Substitution notes on a minibinder against an AsnC family transcriptional regulator

The target is an AsnC family transcriptional regulator from Gammaproteobacteria, and the sequence shown may be one domain of it. The binder is a minibinder of 82 residues. Both the complexes and the binding outcomes described here are computed from models, and nothing has been measured.

Target sequence: MINAQDEKLLSLLRTNARASISDLARALDLSRSTVQSRMQKLEESGVIKGYSVEYGDAYLSSMVSAHVSIKVKQKLTTKTNIELKHIDAITDLYAISGEFDLIAVVQAQNLEKLSHLLDDIGNLDGVERTNSSVILETKFKR

Starting design: GKKSKLKKKAKKIAKALVEFAKKNGIKVPEVDLPEFDLYNPEDKEALKKILLAVFDWARKNDYDKEAFKLLNEGLKLIKKAQ

In silico complex, binder last:
Amino acid sequence: MINAQDEKLLSLLRTNARASISDLARALDLSRSTVQSRMQKLEESGVIKGYSVEYGDAYLSSMVSAHVSIKVKQKLTTKTNIELKHIDAITDLYAISGEFDLIAVVQAQNLEKLSHLLDDIGNLDGVERTNSSVILETKFKR
Amino acid sequence: GKKSKLKKKAKKIAKALVEFAKKNGIKVPEVDLPEFDLYNPEDKEALKKILLAVFDWARKNDYDKEAFKLLNEGLKLIKKAQ
């Protein structure tokens, strides 16, 4: 269970995941060993899944994205979902209604790499057909 | 200014893309290249359509290196003009 001090620790890490143990201990009025122990418990329990990088706008603007609608062959849905999960460039995969069975959100460093990824998805054994929509411009994001 | 430089570069890239498309039989929308202006919404949308047509062609034509060079330049300009 999460107590008030653990929530404060999480809030400090949310603001700056690179905060030193010493800085965290000072902010929480705790010993360094206590902070380390609490962080370990939060990580082991899965409250902290991990740490990641938030990319700056300049780097993100160099990336290209596509939405890929995927029609899966009958009886190959589970196999295909597993194969798609192994493609790191797929950031999201959704089951959808309508003509297609899945929609994948794909991100790549450039259009050439994106084109290879789109074709790799289309060439999966369980994929009957795809329809790809390359995102040329983001109009807004909420 | 920076906006004027972007317009000049976009016009050059749009011309190169249209020439590339004609050379390779790629059907693209008509564009008034002498008057092309990246900040004109109609011209910007035409450039996006040209990029898509060349992209689809390049995928089917062995990931043509010249095509992707032009595509990356064009996409970069669209993003900078936002």

In the starting model, the binder's second and third helices and the loop between them face the target. On helix 2, Lys44 and Lys48 form salt bridges with target Glu137. Lys48 also lies against target Leu136, with the like charge of target Lys139 nearby, while binder Glu45 sits close to the like-charged Glu137. Further along the helix, Phe55 covers an apolar patch of target Leu111, Ser115, Leu118 and Val134, and Arg59 pairs with target Asp119. In the loop, Tyr63 rests against target Ser115, His116 and Asp119 and hydrogen-bonds to Asp119. On helix 3, Lys65 forms a salt bridge with target Glu112, Phe68 contacts Leu111, Glu112 and Ser115, and Leu75 fits among Val64, Leu111 and Leu136. Asn72 hydrogen-bonds to the backbone of target Leu111, and Lys79 to the backbone of Ser61 and Met63. Gln82, near the end of the chain, touches target Glu137. This design is the first reference.

1. The lysine 48 to glutamate variant is set against the reference, and its predicted binding to the target is inferior. In the reference, Lys48 on helix 2 pairs with target Glu137 and lies along Leu136. The model of the variant is too uncertain to show what Glu48 touches. A likely reason for the loss is charge: a negative side chain cannot form the salt bridge with Glu137 and would tend to be repelled by it. The reference stays as it was.

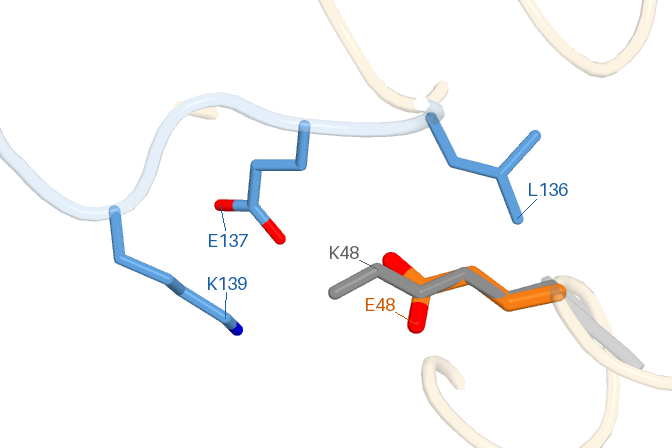
Close-up of lysine 48 to glutamate, old side chain gray and new one orange, with target residues Leu136, Glu137 and Lys139 in blue. Throughout, dashed lines are the polar contacts of just the one model drawn; the text goes by what most predictions agree on, which may be fewer bonds.

2. It is through glutamine 82 to asparagine that the binder is modified, and its predicted affinity holds steady. Gln82 lies in the tail after helix 3, where it rests against target Glu137. Asn82 keeps that contact. The two side chains carry the same amide group and differ only by a short length of chain, which probably explains why so little changes. The reference is retained.

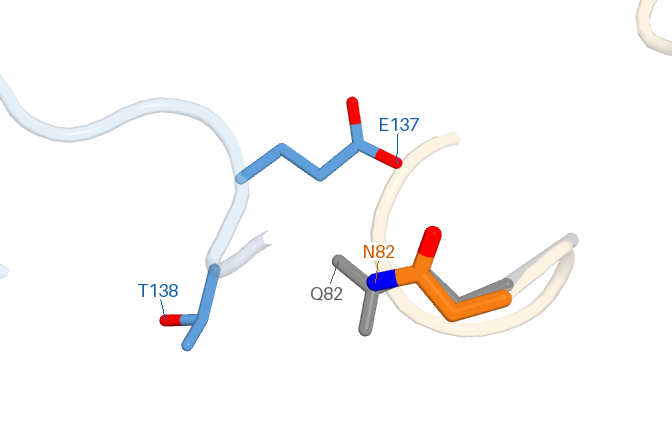
Close-up of glutamine 82 to asparagine, with target residues Glu137 and Thr138 drawn.

3. After lysine 48 to serine, phenylalanine 68 to histidine and glutamine 82 to tryptophan, made together, the predicted affinity for the target is far lower. Before the change, Lys48 holds its salt bridge with target Glu137, Phe68 on helix 3 covers Leu111, Glu112 and Ser115, and Gln82 touches Glu137. No trustworthy placement emerges for any of the new side chains. Serine is too short and uncharged to replace the lysine's salt bridge, which may contribute to the loss, but the three substitutions cannot be separated here. The reference does not change.

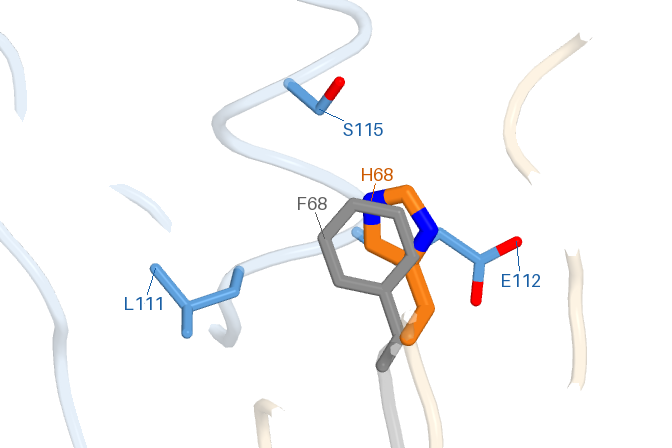
Close-up of phenylalanine 68 to histidine, with target residues Leu111, Glu112 and Ser115 drawn.

4. Leucine 75 to phenylalanine is predicted to weaken binding to the target. Leu75 sits on helix 3 in contact with target Val64, Leu111 and Leu136, an entirely apolar setting. Phenylalanine is apolar too, so polarity is not the obvious problem; its greater bulk may be more than the space among these residues allows. The variant's model is not reliable enough to confirm this. The reference stands.

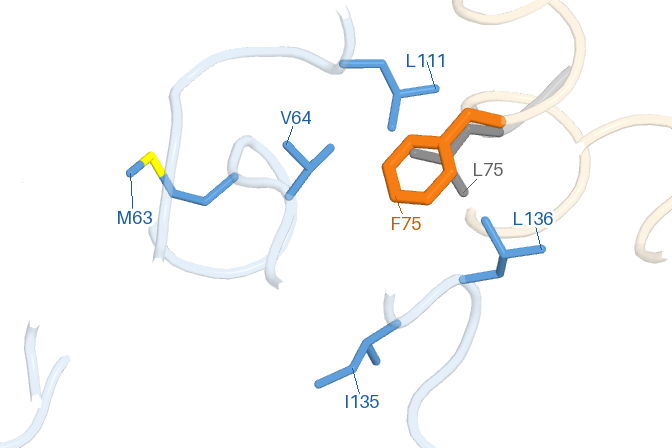
Close-up of leucine 75 to phenylalanine, with target residues Met63, Val64, Leu111, Ile135 and Leu136 drawn.

5. Variant leucine 71 to tyrosine: predicted affinity, large loss. Leu71, also on helix 3, makes only marginal contact with target Leu111. The model gives no dependable position for Tyr71. The inference is one of size: a large aromatic ring has been placed where a medium-sized side chain already grazes the target. The substitution is not carried forward.

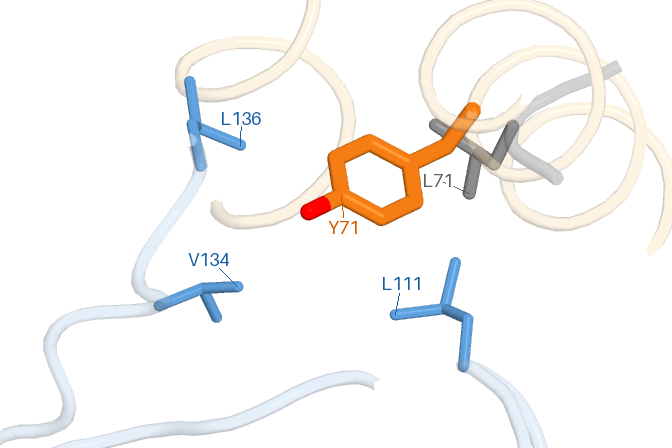
Close-up of leucine 71 to tyrosine, with target residues Leu111, Val134 and Leu136 drawn.

6. Mutant asparagine 72 to aspartate; target binding is predicted to be enhanced. Asn72 on helix 3 hydrogen-bonds to the backbone of target Leu111, and Asp72 keeps the same bond. The substitution trades a neutral amide for a negatively charged carboxylate of nearly the same size. Elsewhere, binder Lys65 now also lies against target Glu112. These contacts do not clearly explain the gain. The variant becomes the new reference, with Asp72 in place.

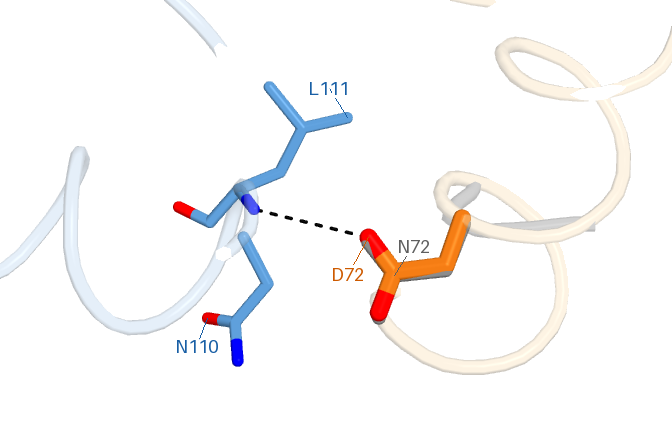
Close-up of asparagine 72 to aspartate, with target residues Asn110 and Leu111 drawn.

7. The variant with glutamate 45 to aspartate, phenylalanine 55 to leucine and tyrosine 63 to arginine is set against the reference, and its predicted binding is inferior. Residue 45 has no steady target contact before or after. Leu55 keeps only target Val134, where Phe55 also reached Leu111, Ser115 and Leu118. Arg63 does well on paper: it hydrogen-bonds to target Ser115 and His116 and forms a salt bridge with Asp119. Binder Arg59 gains a hydrogen bond to Ser115, and Ile78 comes to rest against Glu137. The loss may reflect the smaller leucine covering less of the apolar patch, though no single substitution is isolated. The reference remains the Asp72 design.

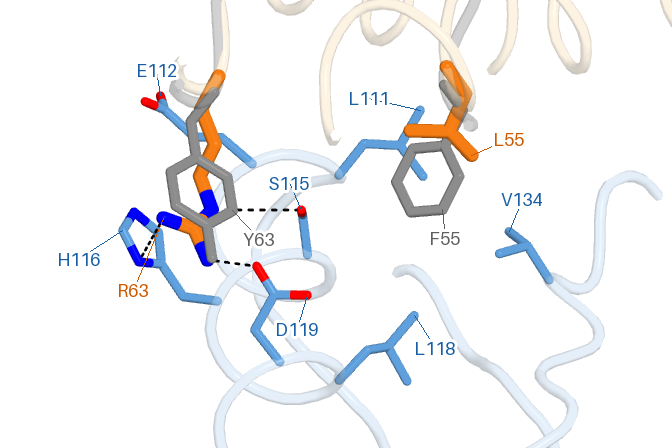
Close-up of tyrosine 63 to arginine and phenylalanine 55 to leucine, with target residues Leu111, Glu112, Ser115, His116, Leu118, Asp119 and Val134 drawn.

8. It is through leucine 71 to alanine that the binder is modified, and its predicted affinity for the target rises. Ala71 still only grazes target Leu111, as Leu71 did. The changes lie around it: Asp72 now rests against target Asn110 and Leu111, and Arg59 hydrogen-bonds to Ser115. In exchange, Phe55 loses Leu118, Phe68 loses Leu111, and Lys65 no longer lies against Glu112. With tyrosine predicted to do much worse at this position, the plausible reading is that a small side chain suits it. The variant becomes the reference, now carrying Ala71 and Asp72.

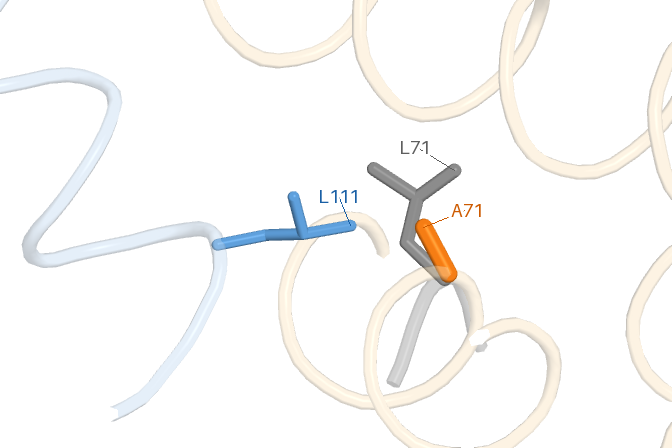
Close-up of leucine 71 to alanine, with target residue Leu111 drawn.

9. After lysine 80 to leucine, the predicted affinity for the target is about the same. Lys80 lies near the end of helix 3 and has no steady target contact. Leu80 makes only a fleeting one with target Ser61. With so little gained or lost at the interface, a neutral result is unsurprising. The reference keeps Lys80.

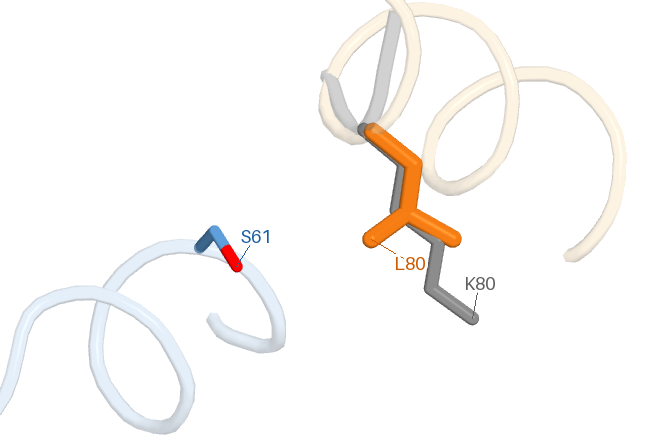
Close-up of lysine 80 to leucine, with target residue Ser61 drawn.

10. Tyrosine 63 to asparagine, phenylalanine 68 to leucine and lysine 80 to leucine together are predicted to strengthen binding to the target. Tyr63 lies against target Ser115 and His116 and hydrogen-bonds to Asp119; Asn63 hydrogen-bonds to both Ser115 and Asp119 and still touches His116. Leu68 keeps the contacts Phe68 had with Glu112 and Ser115. Leu80 now lies against Ser61. Arg59 gives up its packing against Ser115, and Lys65 its salt bridge with Glu112. Lysine 80 to leucine was neutral by itself on this same reference, so it is unlikely to explain the gain alone; how the other substitutions share it is not resolved. All three are carried into the new reference, alongside Ala71 and Asp72.

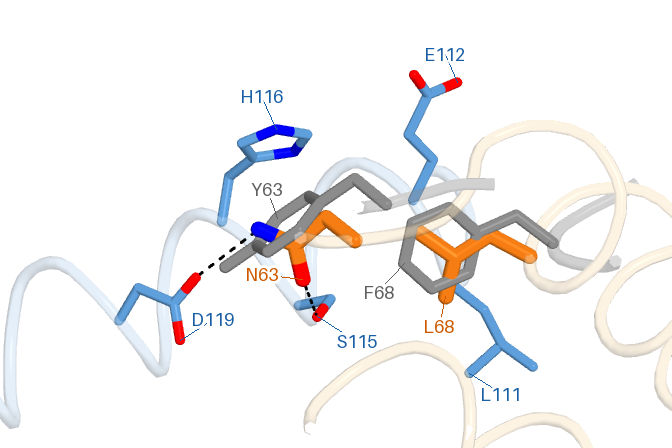
Close-up of tyrosine 63 to asparagine and phenylalanine 68 to leucine, with target residues Leu111, Glu112, Ser115, His116 and Asp119 drawn.

11. Variant phenylalanine 55 to tryptophan, leucine 68 to lysine and lysine 79 to serine: predicted affinity, large loss. In the reference, Phe55 covers target Leu111, Ser115 and Val134, Leu68 contacts Glu112 and Ser115, and Lys79 lies against Ser61. None of the replacements can be placed with confidence. Tryptophan's extra bulk at position 55 is one possible cause, but the substitutions came together and the fault cannot be assigned. The reference is unchanged.

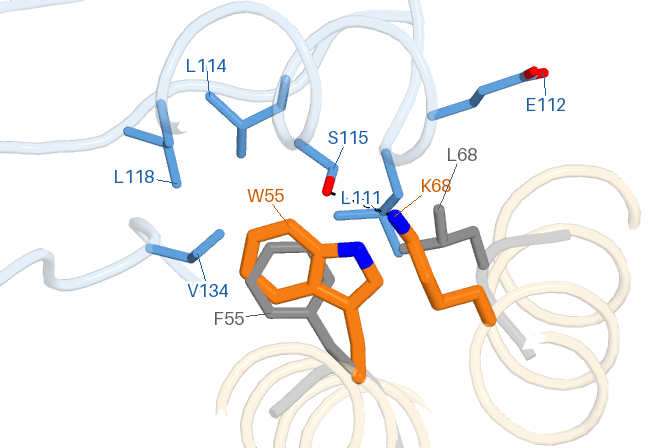
Close-up of phenylalanine 55 to tryptophan and leucine 68 to lysine, with target residues Leu111, Glu112, Leu114, Ser115, Leu118 and Val134 drawn.

12. Mutant leucine 52 to isoleucine; target binding is predicted to be preserved. Leu52 on helix 2 brushes target Leu136, and Ile52 makes a firmer contact with the same residue. Both side chains are apolar and equal in size, which fits a result this close to neutral. The reference keeps Leu52.

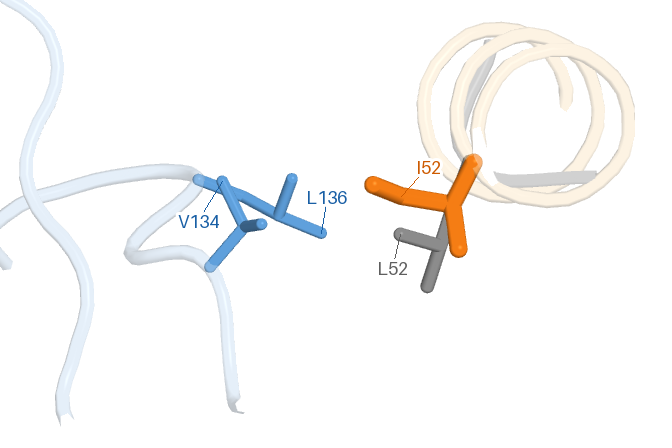
Close-up of leucine 52 to isoleucine, with target residues Val134 and Leu136 drawn.

13. The lysine 76 to histidine variant is set against the reference, and its predicted binding is indistinguishable. Lys76 on helix 3 lies against target Ser62 and hydrogen-bonds to the backbone of Gln109. His76 has no steady target contact at all. Since losing these interactions costs nothing noticeable, they probably contribute little to the predicted affinity. Lys76 stays in the reference.

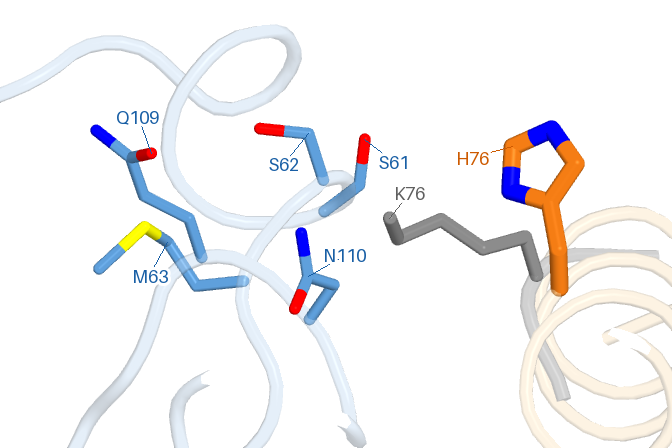
Close-up of lysine 76 to histidine, with target residues Ser61, Ser62, Met63, Gln109 and Asn110 drawn.

14. It is through leucine 68 to isoleucine that the binder is modified, and its predicted affinity falls. Leu68 contacts target Glu112 and Ser115; Ile68 keeps Glu112, picks up Leu111 and loses Ser115. Asn63 also loses His116, and Lys76 loses its contacts with Ser62 and Gln109. Isoleucine is as apolar as leucine and the same size, so the difference probably lies in its branched shape. The reference keeps Leu68.

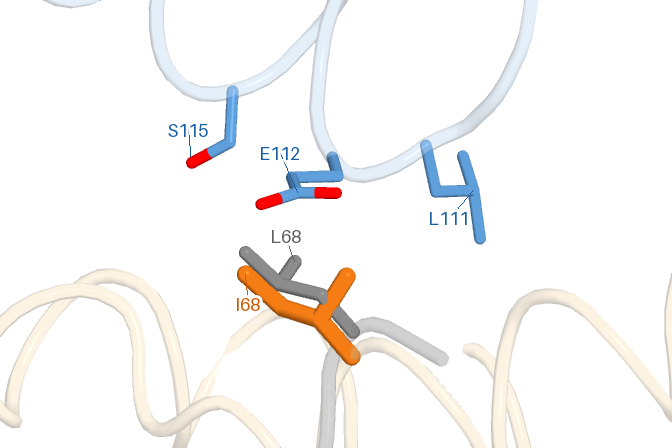
Close-up of leucine 68 to isoleucine, with target residues Leu111, Glu112 and Ser115 drawn.

15. After glutamate 45 to phenylalanine, lysine 48 to serine and lysine 76 to glutamine, the predicted affinity is lower. Glu45 sits near the like charge of target Glu137, whereas Phe45 finds no steady partner. Ser48 still touches Leu136 but loses the salt bridge with Glu137. Gln76 hydrogen-bonds to the backbone of Ser62 instead of Gln109. Leu52 gains contact with Val134, and Lys79 a hydrogen bond to the backbone of Ser61. The missing salt bridge is a reasonable suspect, but the combination does not isolate it. The reference stands.

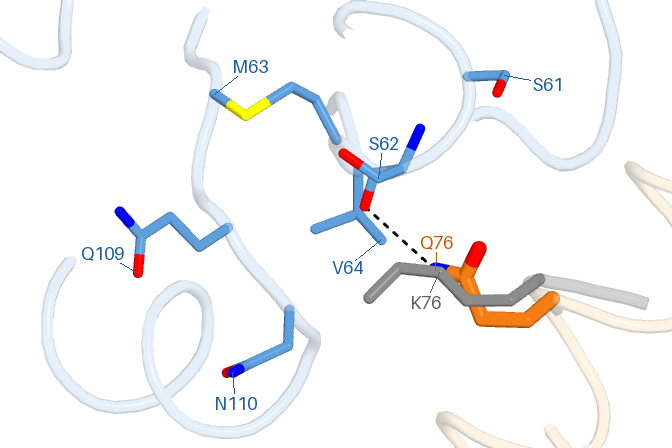
Close-up of lysine 76 to glutamine, with target residues Ser61, Ser62, Met63, Val64, Gln109 and Asn110 drawn.

16. Lysine 76 to arginine is predicted to leave binding to the target unchanged. Arg76 hydrogen-bonds to the backbone of both Ser62 and Gln109, while neighboring Lys79 loses its contact with Ser61. The positive charge is kept, and this position already appears tolerant, so a neutral result is plausible. Lys76 remains in the reference.

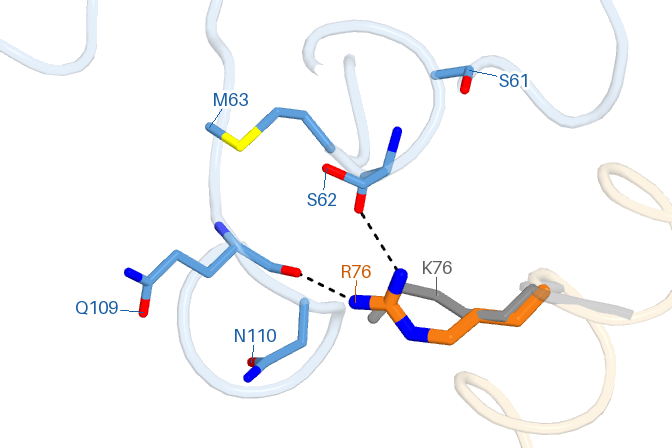
Close-up of lysine 76 to arginine, with target residues Ser61, Ser62, Met63, Gln109 and Asn110 drawn.

17. Variant asparagine 63 to tyrosine: predicted affinity, large loss. This restores the starting residue in the loop while leaving the reference's other substitutions in place. Tyr63 lies against target Ser115, His116 and Asp119 and keeps a hydrogen bond to Asp119, but the one to Ser115 is gone. Around it, Arg59 exchanges its hydrogen bonds with Ser115 for simple packing, and Leu68 loses Ser115. The bulky ring may disturb its neighbors' hold on Ser115. The reference keeps Asn63.

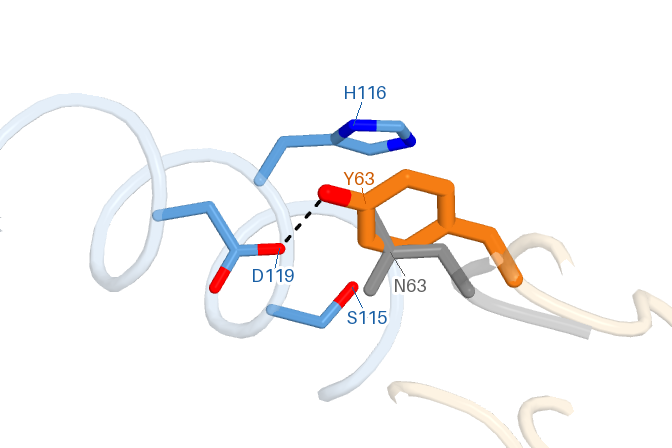
Close-up of asparagine 63 to tyrosine, with target residues Ser115, His116 and Asp119 drawn.

The best design overall is therefore the reference reached in paragraph 10, carrying Asn63, Leu68, Ala71, Asp72 and Leu80. Its predicted affinity is far higher than that of the starting design, and its modeled interface is confident.

Final design: GKKSKLKKKAKKIAKALVEFAKKNGIKVPEVDLPEFDLYNPEDKEALKKILLAVFDWARKNDNDKEALKLADEGLKLIKLAQ

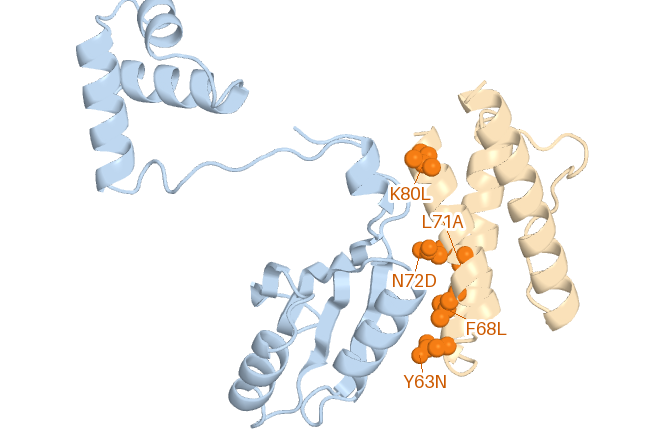
The whole final complex, with the target in pale blue, the binder in pale orange and the side chains that differ from the start as orange spheres.

What this target wants from a binder, as far as these predictions go, is an apolar center with well-placed charged and polar groups around it. The center is the surface of target Leu111, Ser115, Val134 and Leu136. The predictions favor leucine at position 75, where phenylalanine does worse, and leucine at 68, where isoleucine does worse. Phenylalanine at 55 also looks well suited, although leucine and tryptophan there were tried only in combinations.

Near target Glu137, a positive side chain at position 48 is favored: glutamate is predicted to be worse, and serine appears only in losing combinations. In the loop facing Ser115, His116 and Asp119, the predictions favor a compact polar residue, asparagine, at position 63; in the final design, tyrosine there is strongly disfavored. Aspartate at 72, beside the backbone of Leu111, is favored over asparagine, for reasons the contacts leave open. Position 71 favors a small side chain, with alanine ahead of leucine and tyrosine far behind.

Positions 52, 76 and 82 tolerate the modest single substitutions tried, and leucine at 80 is neutral by itself. The things to avoid are added bulk at 71 and 75, a return to tyrosine at 63, and negative charge at 48. A longer list of contacts is also a poor guide on its own: some variants gained interactions and were still predicted to bind less well.